Student: The target is the UPF0033 domain-containing protein from the TACK group: MRTVDLRGRRSPYPIIEIAKIMKKAKPGETVTFLINDKDSVDDIYGWVKRTGNLLRQIVRKGDYWNVLITKRT

The starting minibinder is: GVAAEFAAAGFDPDEGDSIPPIPDEILATLNALLKTNPAARPYEDRQQAILEEFWQVSKQPDTPETRARKRELKLQLAQVVADQVEFARQ

A model of the two together, with the target as the first chain:
Amino acid sequence: MRTVDLRGRRSPYPIIEIAKIMKKAKPGETVTFLINDKDSVDDIYGWVKRTGNLLRQIVRKGDYWNVLITKRT
Amino acid sequence: GVAAEFAAAGFDPDEGDSIPPIPDEILATLNALLKTNPAARPYEDRQQAILEEFWQVSKQPDTPETRARKRELKLQLAQVVADQVEFARQ
Repeated sequence: MRTVDLRGRRSPYPIIEIAKIMKKAKPGETVTFLINDKDSVDDIYGWVKRTGNLLRQIVRKGDYWNVLITKRT
Repeated sequence: GVAAEFAAAGFDPDEGDSIPPIPDEILATLNALLKTNPAARPYEDRQQAILEEFWQVSKQPDTPETRARKRELKLQLAQVVADQVEFARQ
């Protein structure tokens, strides 16, 4: 499983990078993102709704979120 | 029960903005079923609908009422994940 560290980046940069990575992902592929920007967490919720991808996990780990997104289509 | 299973995995429905994780041992199976079994689709749709409401409630002010609703939604989400796990084990 691939892990992408986006901590230290602020909105809109993390969601732009997430979109680029998930565009290249194959259906069923899950990617882990490390996020410490609250606005980027909100961006992720909107993005998965718009794209139909699956938000498998969002877990707070102290000062960041561990976010798993699966390519649906 | 479901709450006890997720507590053993480190999930606390009263804690923050976290949502219940899918156990690692079944995640690959569920993702593979995504490609090949349309019976998986209703569980995913149910999960995503609950997440949508959770996101909308999370935009509201932090009050006893919104905290209670968020807790309820997290428990509903934990139940969907438990149902997905049971489905994947068949």

Every structure and outcome here is predicted, and none is measured.

Does Q48G/E52D leave predicted binding better or worse than in the starting design?

Tutor: Worse, so the start remains the incumbent. In the binder's helix 3, Gln48 rests against target Leu54, and Glu52 forms a salt bridge with target Lys49. Glycine has no side chain and tends to loosen helices, while aspartate shortens the acid's reach. Either could matter, but the variant cannot be placed reliably on the target.

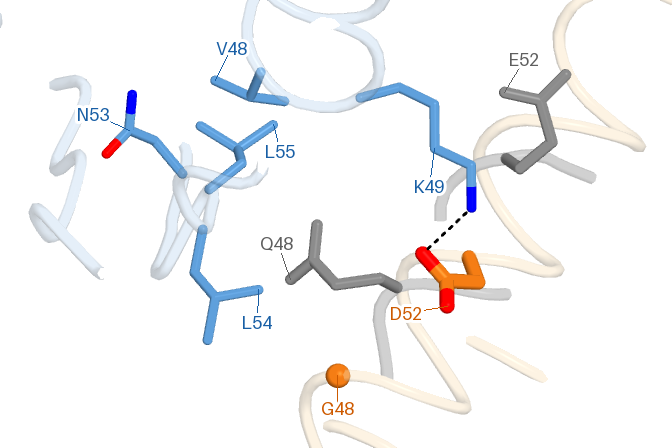
Q48G/E52D near target Lys49 and Leu54, with old side chains gray, new ones orange and target residues blue. The close-ups each come from a single predicted structure, whose polar contacts are dashed; the text counts only contacts that most of the models share.

Student: Were the binder to carry I19R/N31I, how would it fare?

Tutor: Likely worse than the incumbent. The binder's loop residue Ile19 lies against target Leu55, Gln57 and Ile58, pairing backbones with Ile58. Asn31, in binder helix 2, hydrogen-bonds to target Thr30 and Arg56. The variant's position is uncertain, but it plausibly suffers from putting a charge on a largely greasy patch, losing Asn31's polar bonds, or both.

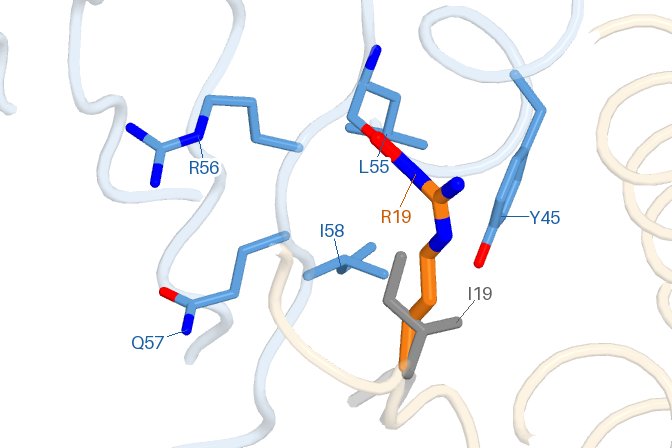
I19R beside target Leu55, Gln57 and Ile58.

Student: What's N31P/W55F likely to do to predicted binding?

Tutor: Likely diminish it. Proline cannot replace binder Asn31's hydrogen bonds and may distort helix 2. In helix 3, binder Trp55 covers target Tyr45 and Gly46, and phenylalanine offers a smaller ring. With no dependable model of the complex, these remain guesses.

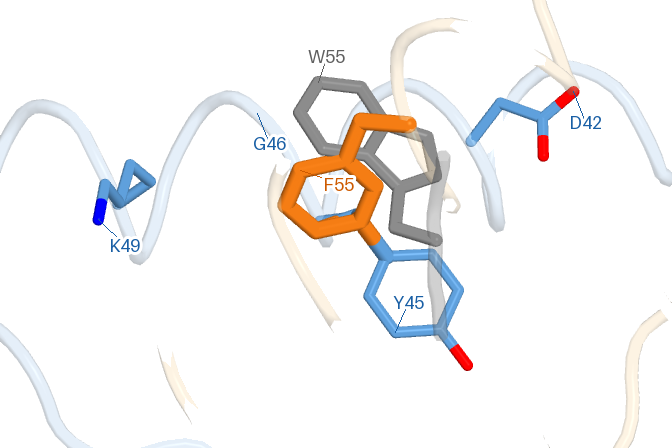
W55F with target Asp42, Tyr45 and Gly46.

Student: What's the verdict on W55H/Q84E?

Tutor: Favourable: predicted binding improves, and this becomes the incumbent. Binder His55 keeps the contact with target Tyr45, gives up Gly46 and adds a hydrogen bond to target Asp42. Binder Lys35 also comes to touch target Gly28. Position 84, in binder helix 4, has no lasting contact before or after. A compact polar ring beside an acid is the likelier explanation, though the mutations are not separated.

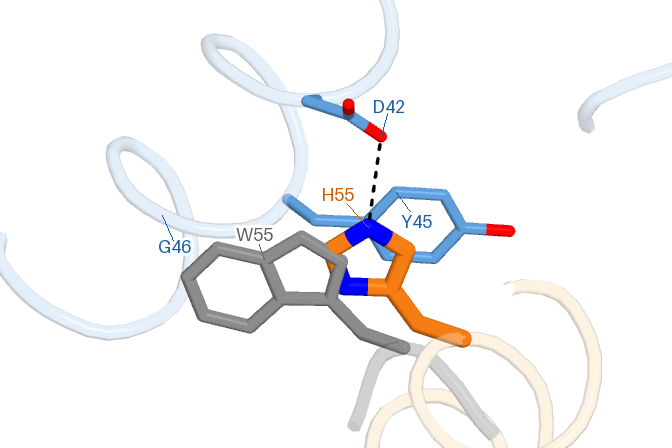
W55H with target Asp42, Tyr45 and Gly46.

Student: Is the L27Q variant expected to bind less well than the incumbent?

Tutor: Yes, weaker binding is predicted. Leu27, in binder helix 2, sits against target Thr30 and Arg56, which glutamine only grazes. Contacts with target Pro27, Leu54 and Arg72 are lost elsewhere too. This spot seems to need nonpolar cover for the carbon portions of the threonine and arginine.

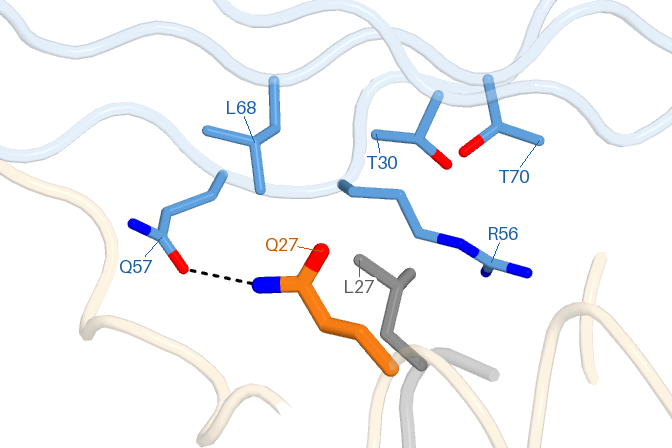
L27Q near target Thr30, Arg56 and Leu68.

Student: Say whether E44D raises predicted binding.

Tutor: It does, greatly, and the mutation is carried forward. Glu44, in binder helix 3, touches target Leu54. Aspartate keeps that contact and adds a salt bridge to target Arg56. The charge is unchanged, so the gain probably comes from geometry: one carbon less sets the carboxylate where the arginine can meet it.

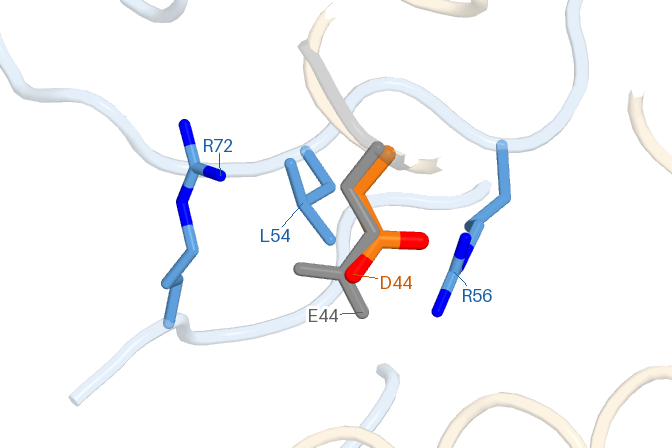
E44D among target Leu54, Arg56 and Arg72.

Student: Tell me whether S18E/I19W leaves modelled binding better or worse.

Tutor: Neither; predicted binding is about equal, and the incumbent stays. Binder Ser18 touches target Val59 and hydrogen-bonds to the backbone of target Arg60, whereas glutamate simply leans on Arg60. Binder Trp19 still touches target Ile58 but loses the backbone pairing, and binder Glu52 loses its bridge to target Lys49. The larger side chains may compensate, as may a new contact between binder Ile22 and target Gln57.

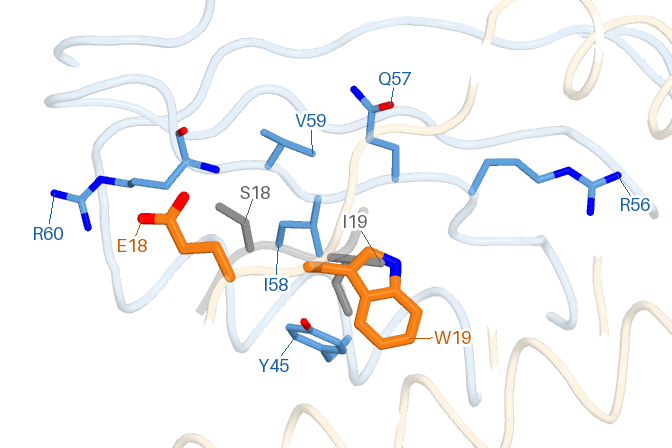
S18E/I19W along target Ile58, Val59 and Arg60.

Student: How would a binder carrying N31D/H55W fare?

Tutor: Likely far worse. Binder Asp31 keeps hydrogen bonds to target Thr30 and Thr70 and forms a salt bridge with target Arg56, but loses the bond to target Gly28's backbone, presumably because it lacks asparagine's donor group. Binder Trp55 still bonds to target Asp42 and touches Tyr45, with less packing against the acid. These modest changes don't clearly account for so large a drop.

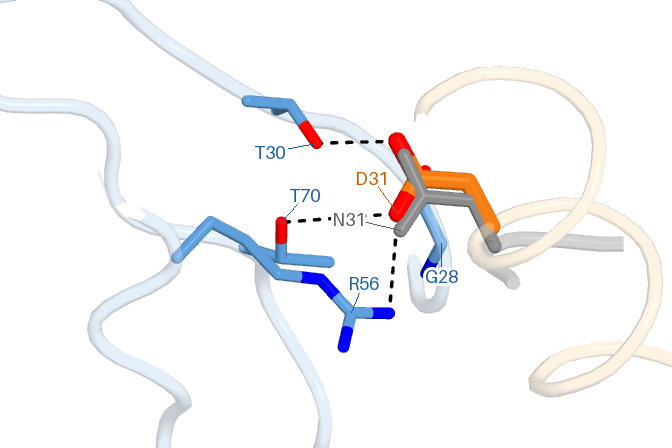
N31D among target Gly28, Thr30, Arg56 and Thr70.

Student: What is S18W/I19F likely to do?

Tutor: It is expected to weaken binding. Binder Trp18 only skims the target strand, giving up serine's contact with Val59 and its bond to the Arg60 backbone. Binder Phe19 retains backbone pairing with target Ile58 but no longer nestles against it. Neither large ring appears to find a useful surface.

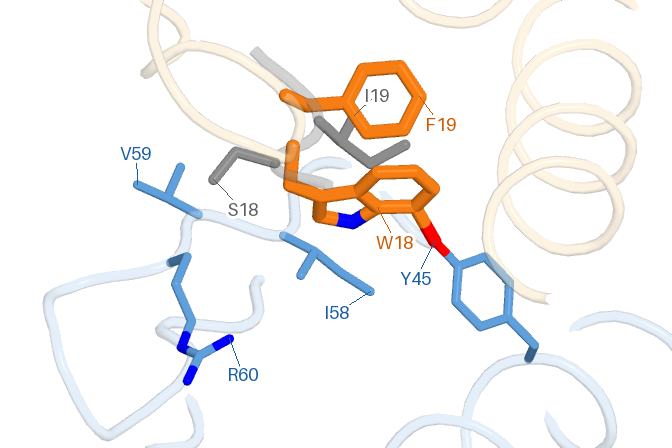
S18W/I19F beside target Ile58, Val59 and Arg60.

Student: And the verdict on D44M/D45E?

Tutor: Unfavourable, with much weaker binding predicted. Binder Met44 touches target Leu54 and Arg72 but cannot form the salt bridge to target Arg56. Binder Asp45 pairs with target Arg72, whereas the longer glutamate finds no stable partner. Binder Gln48 also lets go of target Leu54 and Leu55. Short acids seem to suit this part of helix 3.

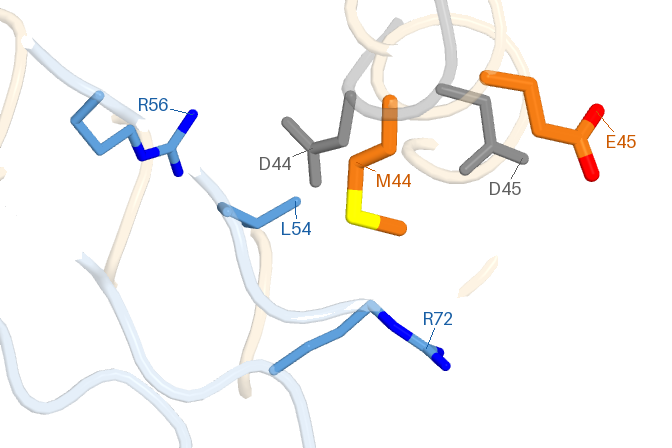
D44M/D45E with target Leu54, Arg56 and Arg72.

Student: Is the F11Y/H55F variant predicted to bind less well?

Tutor: Yes, far weaker binding is expected. Binder Phe55 lies against target Asp42 and Tyr45 as histidine does, but cannot hydrogen-bond to the acid. Binder loop position 11 stays off the interface with either residue. A nonpolar ring against a carboxylate is the main suspect, although an indirect effect of F11Y is possible.

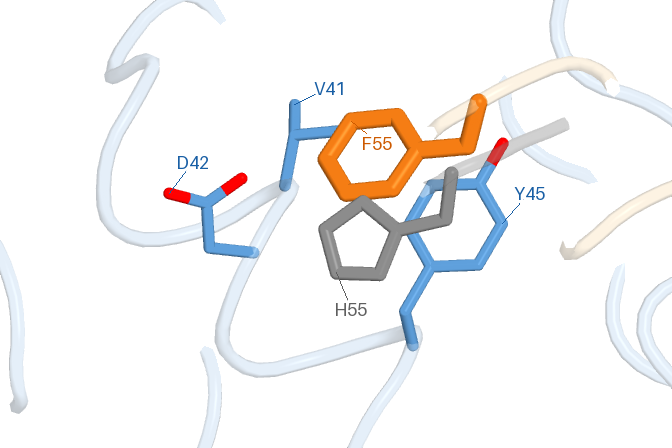
H55F beside target Val41, Asp42 and Tyr45.

Student: Does R41P/L51M raise predicted binding?

Tutor: It doesn't; it lowers it sharply. In the incumbent's helix 3, Arg41 sits near the like-charged target Arg72, and Leu51 meets target Leu55. Proline could disturb the helix, and flexible methionine could fit the leucine less snugly. No trustworthy arrangement of the complex emerges to settle the cause.

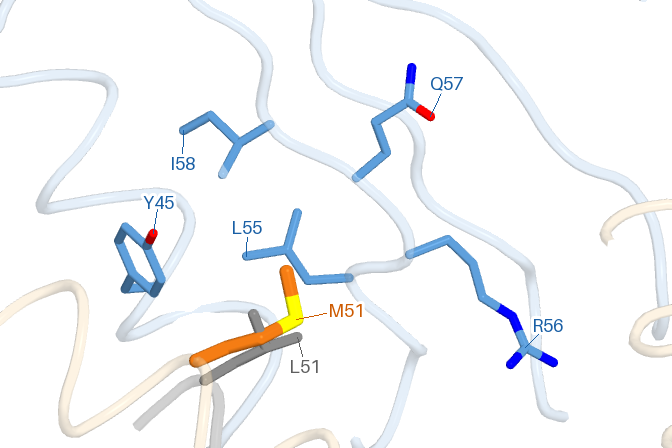
L51M near target Tyr45 and Leu55.

Student: Is the binder better or worse off with P20G/K35R?

Tutor: Far better in predicted binding, making this the incumbent. Arg35, in binder helix 2, touches target Pro27 and Gly28 just as lysine does, and binder position 20 hardly reaches the target either way. Binder Asp17 and Leu34 gain contacts with target Arg60 and Pro27 respectively, while others lapse, including binder Ile19's packing against target Ile58. Glycine may let the loop resettle, but the contacts don't explain the size of the gain.

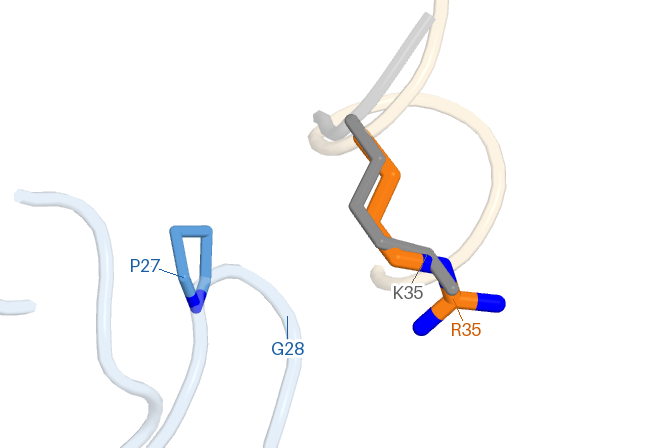
K35R beside target Pro27 and Gly28.

Student: Were the binder to carry I19T, how would it do?

Tutor: Likely much worse. Binder Ile19 now contributes a backbone hydrogen bond to target Ile58, which threonine could in principle keep, yet the variant has no convincing bound position. Perhaps a larger hydrophobic side chain helps organize the loop. That would fit the tolerance of tryptophan alongside S18E, though the phenylalanine variant suggests it is no guarantee.

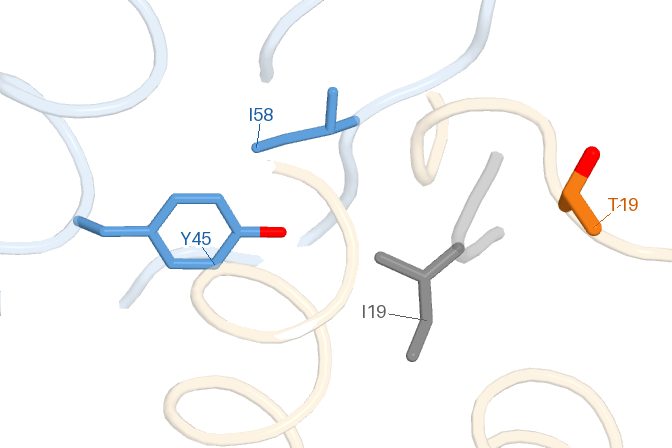
I19T near target Tyr45 and Ile58, with the variant laid onto the earlier design's pose.

Student: What's the likely effect of D45K/K59E?

Tutor: Diminished binding is expected. Binder Lys45 abandons the salt bridge with target Arg72. Farther along helix 3, binder Lys59 only brushes target Asp42, and glutamate puts a like charge beside it. Both reversals oppose the local target charge, and a restored bridge from binder Glu52 to target Lys49 apparently cannot compensate.

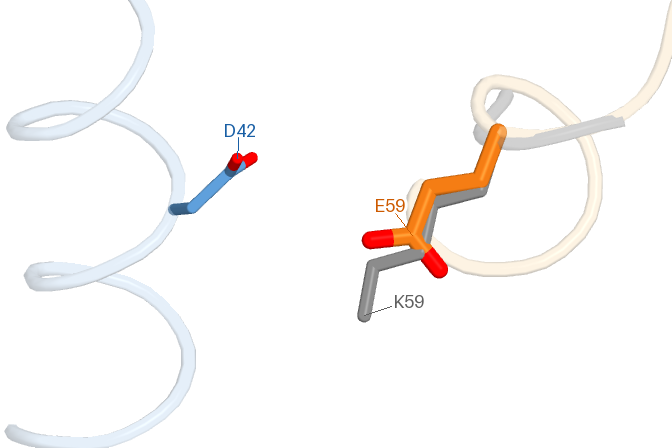
K59E beside target Asp42.

Student: What's the verdict on R41I?

Tutor: Strongly unfavourable for predicted binding. Removing binder Arg41 from beside target Arg72 might seem to relieve repulsion, but isoleucine makes no lasting contact and the binder shifts. Binder Asn31 loses its bond to target Thr70, and binder Leu34 leaves target Pro27 and Leu54. The arginine may support the binding geometry in a way its own contact doesn't reveal.

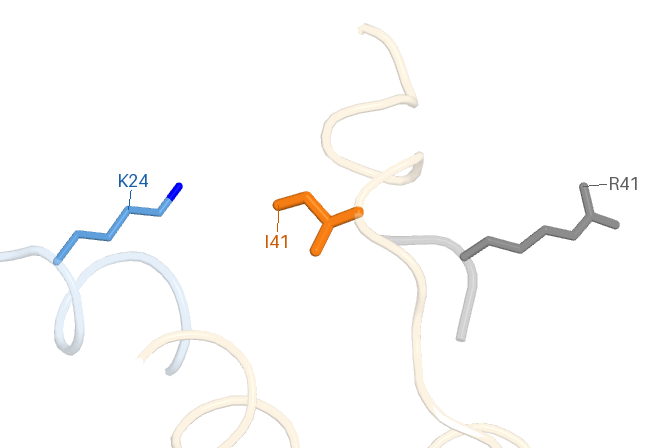
R41I and target Lys24, with the old binder laid onto the new pose.

Student: Is weaker binding expected from Q48I/L51F?

Tutor: No, comparable binding is predicted, and the incumbent is kept. Binder Ile48 still touches target Leu54 but loses glutamine's hydrogen bond to the backbone of target Leu55. Binder Phe51 spreads beyond Leu55 onto target Tyr45, Arg56 and Gln57, while binder Asp44 loses its bridge to Arg56. Broader packing seems to offset the lost polar contacts.

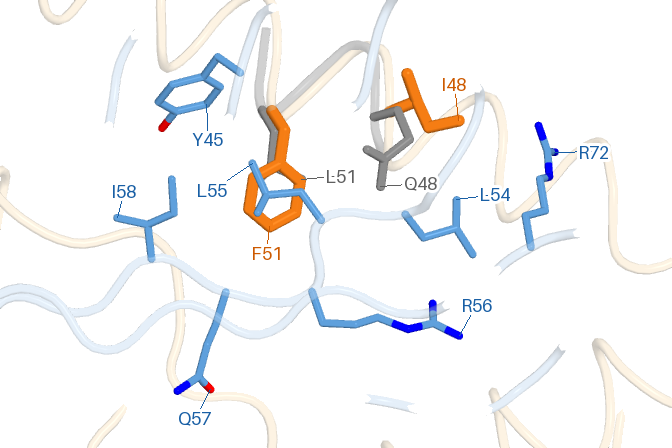
Q48I/L51F among target Tyr45, Leu54, Leu55 and Arg56.

Student: Say whether S18F raises modelled binding.

Tutor: It is predicted to lower it. Binder Phe18 still touches target Val59 but has no hydroxyl for the backbone of target Arg60. Nearby, binder Asp17 and Ile22 come away from target Arg60 and Arg56 respectively. This loop position appears to prefer a polar residue to an aromatic one.

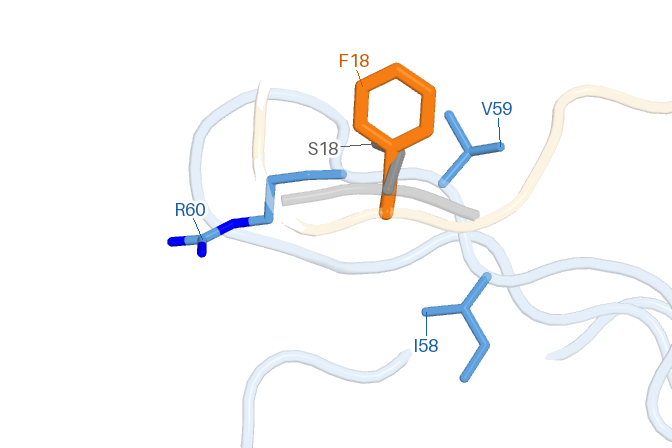
S18F along target Ile58, Val59 and Arg60.

Student: Tell me whether L34H/H55R leaves predicted binding better or worse.

Tutor: Worse. In helix 2, binder His34 keeps leucine's contacts with target Leu54 and Arg72 and trades target Pro27 for hydrogen bonds to the target's terminal Thr73. Binder Arg55 forms a salt bridge with target Asp42 and still touches Tyr45. However, binder Asn31 loses its hold on target Gly28, so the new polar contacts may come at the expense of helix 2's fit.

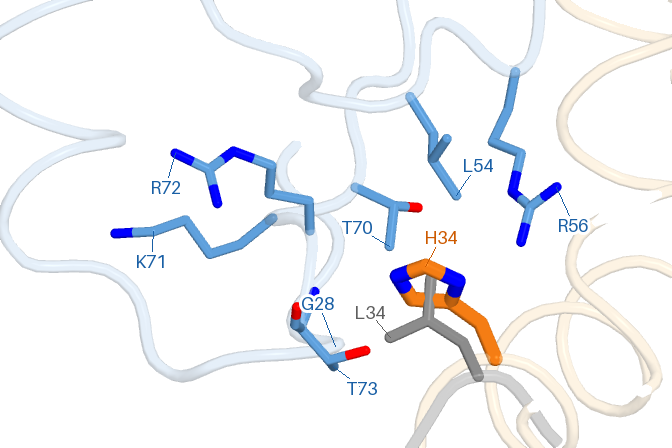
L34H near target Leu54, Arg72 and Thr73.

Student: Which design comes out best overall?

Tutor: The one carrying P20G/K35R/E44D/W55H/Q84E. It is predicted to bind far better than the start, with a confidently modelled interface: GVAAEFAAAGFDPDEGDSIGPIPDEILATLNALLRTNPAARPYDDRQQAILEEFHQVSKQPDTPETRARKRELKLQLAQVVADEVEFARQ

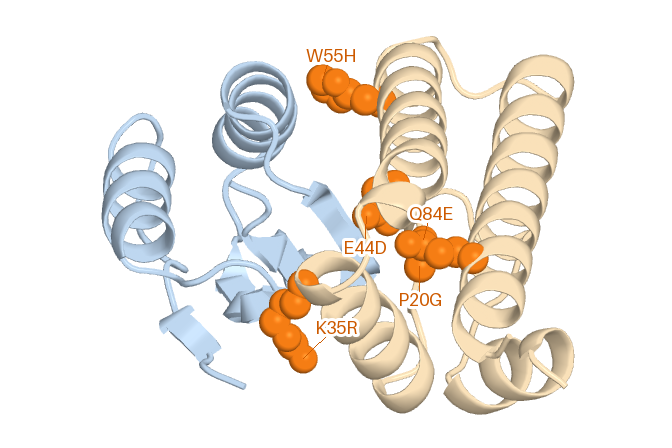
The whole final complex, with the target pale blue, the binder pale orange and side chains that differ from the start as orange spheres.

Student: So what does this target want from a binder?

Tutor: The predictions favour short acids at binder positions 44 and 45, facing target Arg56 and Arg72, with Asp44 the clearest single gain. Along the same helix, Gln48 and Leu51 cover target Leu54 and Leu55, though isoleucine and phenylalanine together do about as well. At binder position 55, histidine's small polar ring appears to suit target Asp42 and Tyr45 best.

In binder helix 2, they favour leucines at 27 and 34 around Asn31, whose amide bonds to target Gly28, Thr30, Arg56 and Thr70. The binder's loop follows the target's Ile58 to Arg60 strand, helped by a polar residue at 18 and a sizeable hydrophobic one at 19. Binder Gly20 and Arg35 are supported only as a pair, and Glu84 may be a passenger.

They disfavour a polar replacement for binder Leu27, threonine at 19, aromatics at 18 and the loss of Arg41, despite its like-charged neighbour. Helical prolines and charge reversals at 45 and 59 also look unwise, although each appears only in a double variant.